A phenylalanine on a helix, with a lysine one turn away, marked the site on the target, a bacterial ferrous iron transporter FeoA-like domain-containing protein. The binder was an antibody Fv. All structures and binding changes here came from computational prediction, and none was measured.

Target sequence: MMMPLTMANEGEANVIKRIGGKEEVRLFLEKLGFVVGGTVTVVSTNDGNMIVNVKDSRVAIGKDMANKIMV

Starting Fv: VH: EVQLVQSGAEVKKPGESLKISCKGSGYTSGVYLDGWVRQMPGKGLEWMGDININNGVATYSEKFKVQVTISADKSISTAYLQWSSLKASDTAMYYCARIKVSLGSFAYTHIDYWGQGTLVTVSS VL: DIVMTQTPLSLSVTPGQPASISCRSSQSLLDSGGGNYLHWYLQKPGQSPQLLIYKASNRFSGVPDRFSGSGSGTDFTLKISRVEAEDVGVYYCSQGSPLSRTFGQGTKVEIK

A model of the two together, with the target as the first chain:
């Protein structure tokens, strides 16, 4: 069962199962550390916009982009 | 304060190898890439590629992808630009650049800080 | 590759007069959220480039308000309302897509 990252709870580590969107977007997110099988942890949320932890980096990510990351 | 400090000027002969460096400091929160930009004498700016120093993933301009290697050592916050065999046409100023990443409805990047430049002179 | 074309390539301005630089991209730089990923840099003589304007119209920290950017899609303009001696140098427009960056040819601004 998959859900978009925007539905994940703060403080919970999630394993990335799929990255949606166009190839350019997928490749760019992968370059930033968002890879299938990798872990992402939600640090904080505000109306779907979020700060996440990925590969020891804090990343600010908007709702539309976070919806492309399935966990 | 954000600072990008590059290694010093180089005078080399064709066929020699070279590795130049860019050490970053003073970074605040946010997502950044470390990029390299070439400026040939009297010419404009050319993006060569960039790297995420945290995971070592590099992206190259098609023009430069077989000519140089971009690498990083995250333990010292340093990015590198490397040639295995220099040519006279590699004579240029090389800038490192901090590339800020914004992830909203779409992804975009811009360079907010630049290093002081490394002059590379390749002549017989 | 997205080609960036600047006009003019050289500009000679009397101090205190306005200057205007045009930048055209081969593809639209407007994203789905209404932002334009077009940026302006200045390289003063003997110096590294510095950011002036990001996302078409946003002045970077410390940039005087005599600099303004406008435009959308494929056509962009940088304006200097009153050119000062410290404004001499080469101005570059640039696109900053996720996996690519390209620069215009540069516009050299001089004081006459």
């Amino acid at each position: 069962m998959m859900m978009p990252l925007t539905m994940a709870n703060e403080g919970e580590a999630n394993v990335i199962k799929r990255i949606g969107g166009k190839e350019e977007v997928r490749l760019f997110l992968e370059k930033l550390g968002f890879v299938v099988g990798g872990t992402v942890t939600v640090v904080s949320t505000n109306d779907g916009n979020m700060i996440v932890n990925v590969k020891d980096s804090r990343v600010a990510i908007g709702k539309d982009m976070a919806n492309k990351i399935m966990v | 304060e954000v600072q990008l400090v590059q290694s010093g000027a180089e005078v080399k002969k064709p066929g020699e190898s070279l590795k130049i460096s860019c050490k970053g400091s003073g970074y605040t929160s946010g997502v950044y890439l470390d990029g390299w930009v070439r400026q040939m004498p009297g010419k404009g700016l050319e993006w060569m590629g960039d790297i995420n120093i945290n995971n070592g993933v590099a992206t190259y301009s098609e023009k430069f992808k077989v000519q140089v290697t971009i690498s990083a050592d995250k333990s010292i916050s340093t990015a590198y630009l490397q040639w295995s065999s220099l040519k006279a046409s590699d004579t240029a100023m090389y800038y490192c650049a901090r590339i800020k990443v914004s992830l909203g409805s779409f992804a975009y990047t811009h360079i907010d800080y630049w290093g002081q430049g490394t002059l590379v002179t390749v002549s017989s | 590759d997205i080609v960036m074309t600047q006009t003019p390539l050289s500009l000679s301005v009397t101090p205190g007069q306005p200057a205007s630089i045009s930048c055209r991209s081969s593809q639209s730089l407007l994203d789905s959220g209404g932002g334009n990923y077009l940026h302006w840099y200045l390289q003063k003589p003997g110096q590294s480039p510095q950011l002036l304007i990001y996302k078409a119209s946003n002045r970077f920290s410390g940039v005087p308000d005599r600099f303004s950017g406008s435009g959308s899609g494929t056509d962009f303009t940088l304006k200097i309302s009153r050119v000062e001696a410290e404004d001499v140098g080469v101005y570059y427009c640039s696109q900053g897509s996720p996996l690519s960056r390209t620069f215009g040819q540069g516009t050299k601004v001089e004081i006459k």

Numbering is sequential along each chain, with H: and L: marking the heavy and light chains and target residues left unprefixed. In the starting model, which served as the first lead, CDR-H1, CDR-H3 and CDR-L3 surrounded that phenylalanine, Phe28. CDR-H2 held the lysine, Lys31, through a salt bridge and hydrogen bonds.

The first mutation, L:p.Leu99Phe, enlarged a CDR-L3 leucine that lay against Glu24, Leu27 and Phe28 on the target helix. Introducing it sharply lowered predicted affinity. The Fv could no longer be placed reliably on the target. The ring may have been hard to accommodate in this background, but no contacts were available to show why.

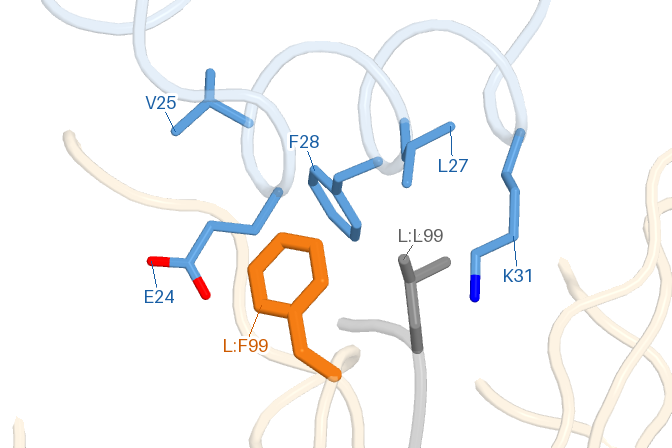
L:p.Leu99Phe near Glu24, Leu27 and Phe28, with the old side chain gray, the new one orange and target residues blue. Here and below, any dashes link polar atoms that lie close in one sampled model; a bond that most other predictions lack is treated as absent in the text.

In CDR-H1, H:p.Leu33Thr replaced a leucine that touched both Phe28 and Lys31. Judged against the current lead, this variant's modelled hold on the target was far looser. No dependable binding geometry emerged. Threonine is shorter and more polar, and probably could not cover the ring and the lysine's aliphatic stem as leucine had.

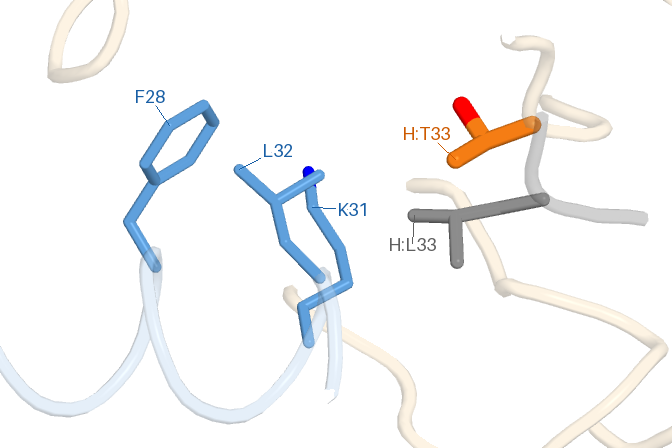
H:p.Leu33Thr with target Phe28, Lys31 and Leu32.

L:p.Pro98Asn changed the CDR-L3 proline resting on Glu24 and Phe28. Predicted affinity after this mutation was greatly reduced. The arrangement of the complex became uncertain. Proline offers a nonpolar ring and restrains the backbone, and asparagine may have given up both benefits.

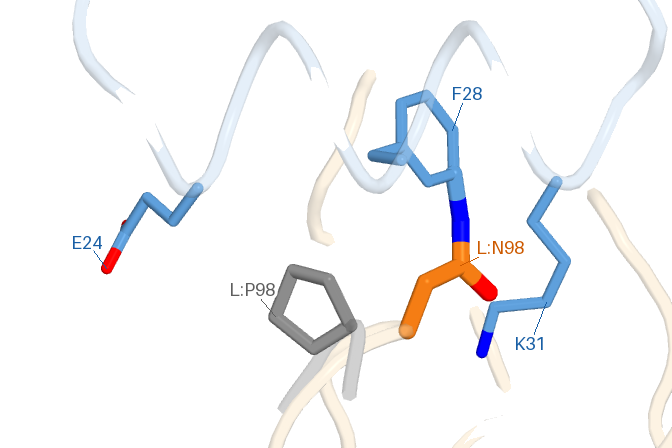
L:p.Pro98Asn with target Glu24, Phe28 and Lys31.

H:p.Thr109Phe put an aromatic ring in place of a CDR-H3 threonine that leaned on Phe28. As a variant of the current lead, it was predicted to be a much weaker binder. It had no trustworthy docked position, perhaps because the space beside Phe28 was too tight for another ring.

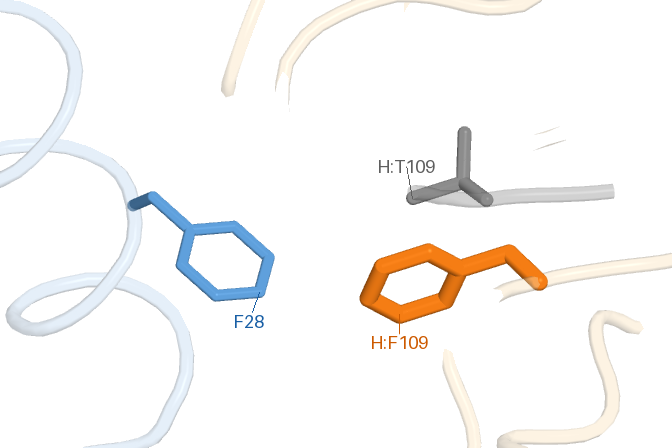
H:p.Thr109Phe beside target Phe28.

Also in CDR-H3, H:p.Phe106Leu exchanged the phenylalanine that sat against Val25. With the current lead as the baseline, it lowered computed affinity. The leucine lost Val25 and only grazed Met65, suggesting that hydrophobicity without the reach of a ring was not enough here.

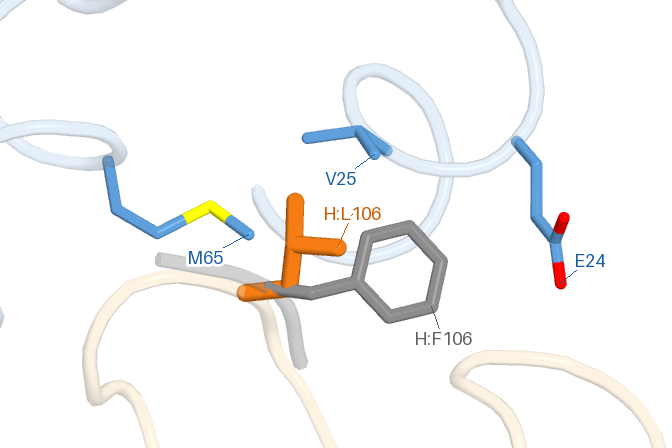
H:p.Phe106Leu with target Glu24, Val25 and Met65.

The next variant paired H:p.Phe106Leu, at the Val25 contact, with L:p.Ser97Glu, at a CDR-L3 serine that brushed Glu24. Introducing both lowered predicted affinity steeply, so the starting design remained the current lead. No reliable complex was obtained. Repulsion between the new glutamate and Glu24 may have added to the cost of the leucine, though the glutamate was never tried alone.

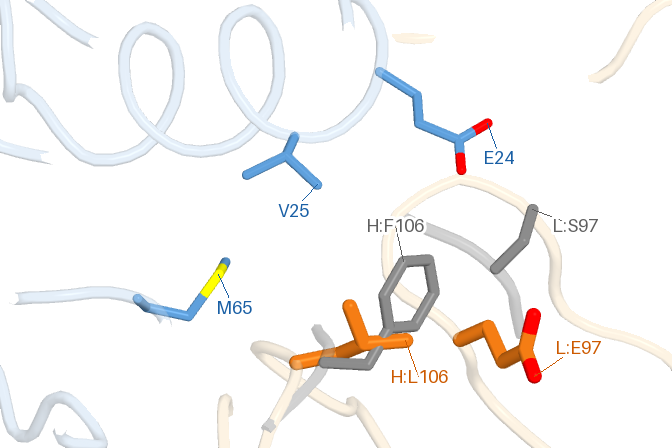
H:p.Phe106Leu and L:p.Ser97Glu with target Glu24, Val25 and Met65.

H:p.Val31Ser and H:p.Phe106Tyr came together, changing a CDR-H1 valine that met Val59 on a target strand and the CDR-H3 ring that met Val25. Judged against the current lead, the variant's predicted hold was far firmer, and both mutations were carried forward. H:Ser31 hydrogen-bonded to the backbone of Ala60, while H:Tyr106 kept the Val25 contact and added a hydrogen bond to Glu24. Backbone hydrogen bonds also appeared from H:Gly30 to Arg58 and from H:Gly104 to Met65. Each new hydroxyl had found a polar partner, which plausibly helped, but the gain could not be assigned to either mutation.

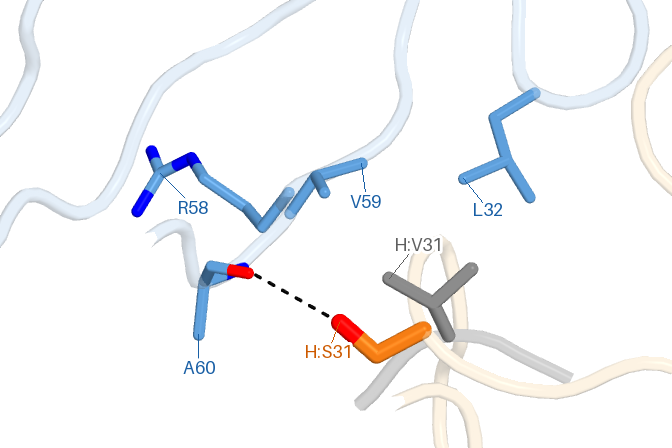
H:p.Val31Ser with target Arg58, Val59 and Ala60.

L:p.Leu99Phe was then made in this new background, where the leucine still lay against Glu24, Leu27 and Phe28. Computed affinity improved, and the variant became the current lead. The phenylalanine touched the same helix residues. Elsewhere, framework residue H:Lys74 gained a salt bridge to Asp56, and H:Thr109 lost its contact with Phe28. Since this mutation had been very costly earlier, the heavy-chain changes may have settled the Fv into a position that could use the larger ring.

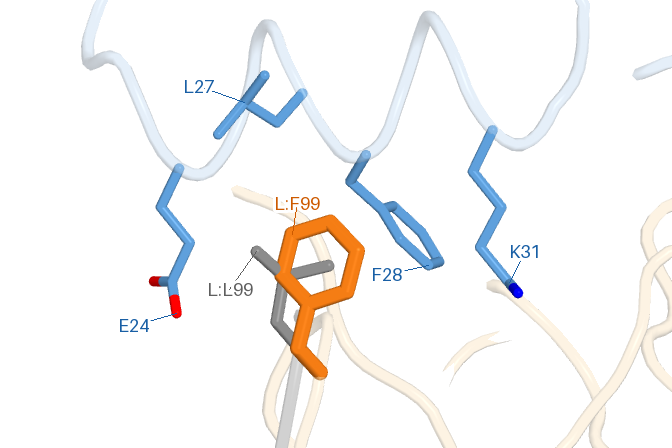
L:p.Leu99Phe with target Glu24, Leu27, Phe28 and Lys31.

H:p.Gly30Thr altered a CDR-H1 glycine in light contact with Ser57 and Arg58. It was combined with L:p.Asp31Phe, at a CDR-L1 position with no consistent target contact. This variant of the current lead was expected to bind much more weakly. Its placement on the target was uncertain. Loss of glycine's backbone freedom was one possible cause, but either mutation could have been responsible.

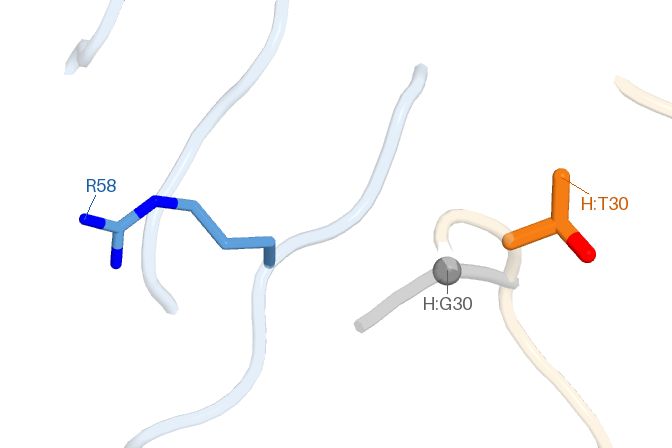
H:p.Gly30Thr beside target Arg58.

H:p.Asp34Ile replaced a CDR-H1 aspartate that had no lasting contact with the target. Relative to the current lead, it lowered predicted affinity greatly. The isoleucine did not engage the target either, but the backbone hydrogen bond between H:Val57 and Lys31 disappeared. Direct contacts did not explain the drop; the aspartate may have supported the shape of nearby loops.

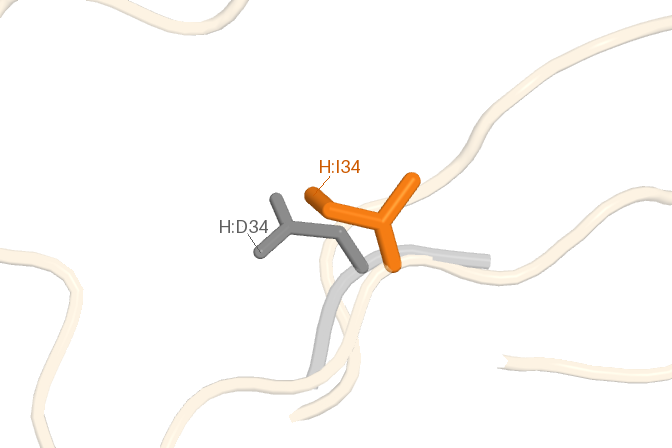
H:p.Asp34Ile, with no target residue near enough to be drawn.

H:p.Asp50Ile swapped the CDR-H2 aspartate that formed the salt bridge with Lys31, and L:p.Phe99Gln swapped the ring lying on Glu24, Leu27 and Phe28. Introducing the pair cut modelled affinity severely. No binding mode could be assigned with confidence. Isoleucine cannot pair with a positive charge and glutamine offers little nonpolar surface, so either or both may have hurt.

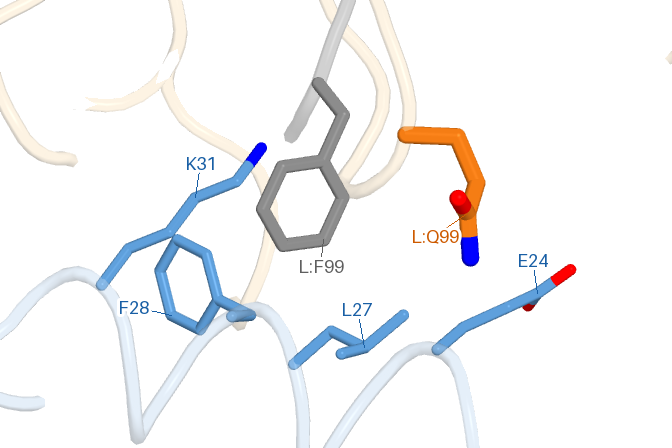
L:p.Phe99Gln with target Glu24, Leu27, Phe28 and Lys31.

Within CDR-H1, H:p.Thr28Ser accompanied H:p.Gly30Thr. The original threonine had no regular target partner, and the glycine skimmed Ser57 and Arg58. Judged against the current lead, the computed hold was much looser. H:Thr30 now pressed on Arg58, H:Ser28 remained without a partner, and the backbone hydrogen bond between H:Val57 and Lys31 was lost. The new contact may have come at the price of a shift in the neighbouring loop.

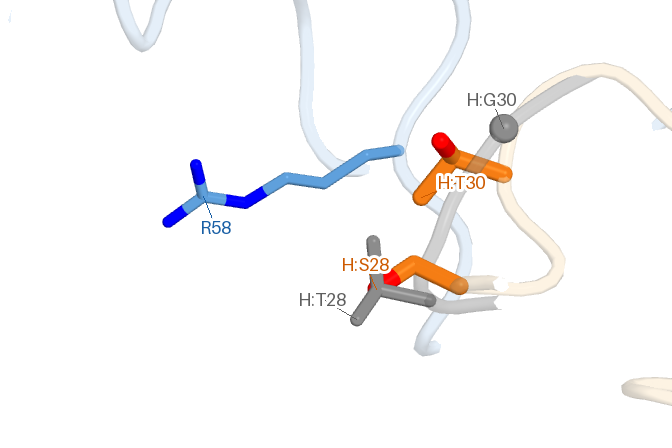
H:p.Gly30Thr and H:p.Thr28Ser with target Arg58.

H:p.Gly104Ala added a methyl group to a CDR-H3 glycine that just reached Asp64 and Met65. Predicted affinity afterwards was essentially unchanged, and the current lead kept its glycine. The alanine made a backbone hydrogen bond with Met65, as glycine had in an earlier model. Such a bond needs no side chain, which may be why the methyl made little difference.

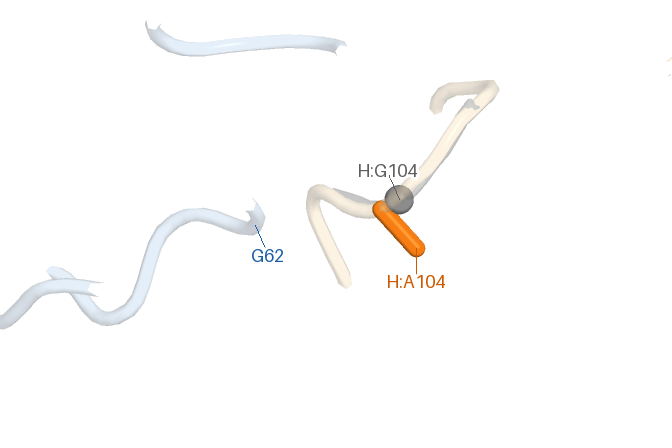
H:p.Gly104Ala beside target Gly62.

H:p.Gly30Thr, at the glycine bordering Ser57 and Arg58, was also paired with L:p.Gly35Asp, at a CDR-L1 glycine without persistent target contact. As a variant of the current lead, this was a far weaker binder in the prediction. The threonine settled against Ser57 and Arg58, and the aspartate found no steady partner, so contacts alone did not account for the loss. All three variants with H:Thr30 fared badly, which suggested that a branched side chain strained this loop, although the mutation was never isolated.

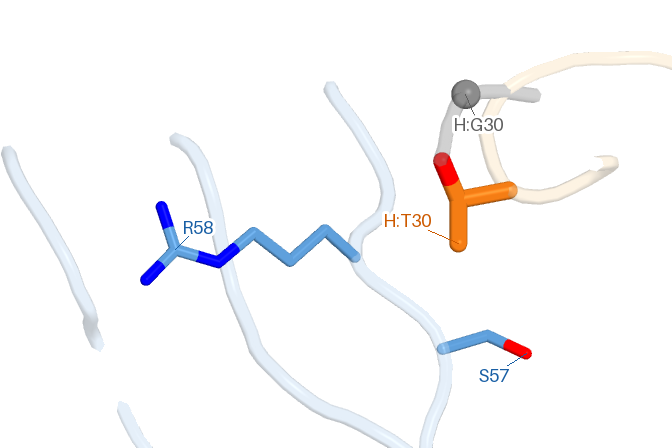
H:p.Gly30Thr with target Ser57 and Arg58.

H:p.Ser31Asp placed a charge at the CDR-H1 serine that touched Val59 and hydrogen-bonded to the Ala60 backbone. With the current lead as the baseline, it lowered expected affinity by a wide margin. The aspartate lost both interactions and only grazed Arg58. The backbone hydrogen bond between H:Val57 and Lys31 also went, as did the contact of L:Pro98 with Glu24. A carboxylate probably fitted poorly against a stretch of strand that had accepted neutral valine and serine.

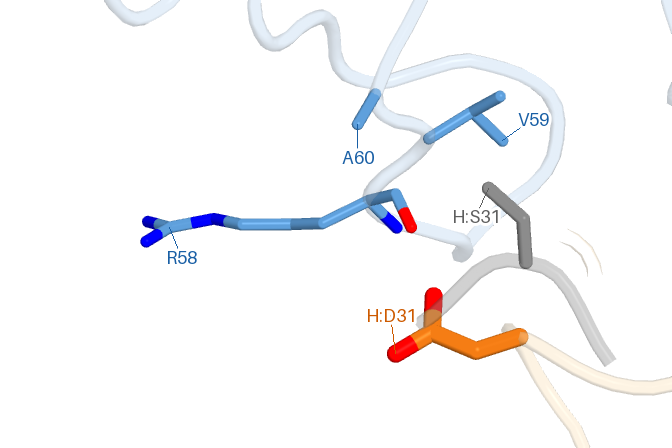
H:p.Ser31Asp with target Arg58, Val59 and Ala60.

The best design overall carried H:p.Val31Ser, H:p.Phe106Tyr and L:p.Leu99Phe. It was predicted to bind far better than the starting Fv, and its interface was modelled with confidence.

Final Fv: VH: EVQLVQSGAEVKKPGESLKISCKGSGYTSGSYLDGWVRQMPGKGLEWMGDININNGVATYSEKFKVQVTISADKSISTAYLQWSSLKASDTAMYYCARIKVSLGSYAYTHIDYWGQGTLVTVSS VL: DIVMTQTPLSLSVTPGQPASISCRSSQSLLDSGGGNYLHWYLQKPGQSPQLLIYKASNRFSGVPDRFSGSGSGTDFTLKISRVEAEDVGVYYCSQGSPFSRTFGQGTKVEIK

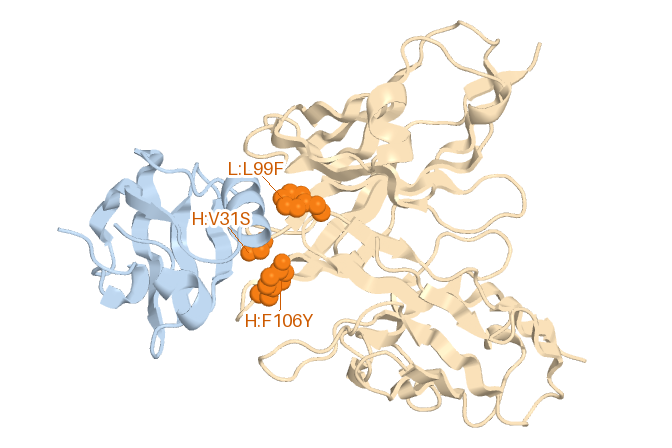
The whole final complex, with the target pale blue, the binder pale orange and side chains that differ from the start as orange spheres.

The predictions favored a nonpolar collar around target Phe28, built from H:Leu33, H:Val101, H:Leu103, H:Ala107, L:Pro98 and L:Phe99, with the last preferred over leucine only once H:Ser31 and H:Tyr106 were present. H:Leu103 also reached Leu29, Leu32, Ile61 and Met65. Target Lys31 was met by an acid, H:Asp50, and by hydrogen bonds from H:Asn52, H:Asn55 and H:Thr59, although none of these was tested alone. On either side, the best models combined a small hydroxyl side chain, H:Ser31, against the strand at Ala60 with a hydroxyl-bearing ring, H:Tyr106, against Glu24 and Val25.

The predictions disfavored polar replacements for H:Leu33 or L:Pro98, a bulky ring in place of H:Thr109, leucine in place of the ring at H:106, and a negative charge at H:31. They also argued for keeping H:Asp34, despite its lack of steady target contact, and probably H:Gly30, where added contacts never came with better predicted binding.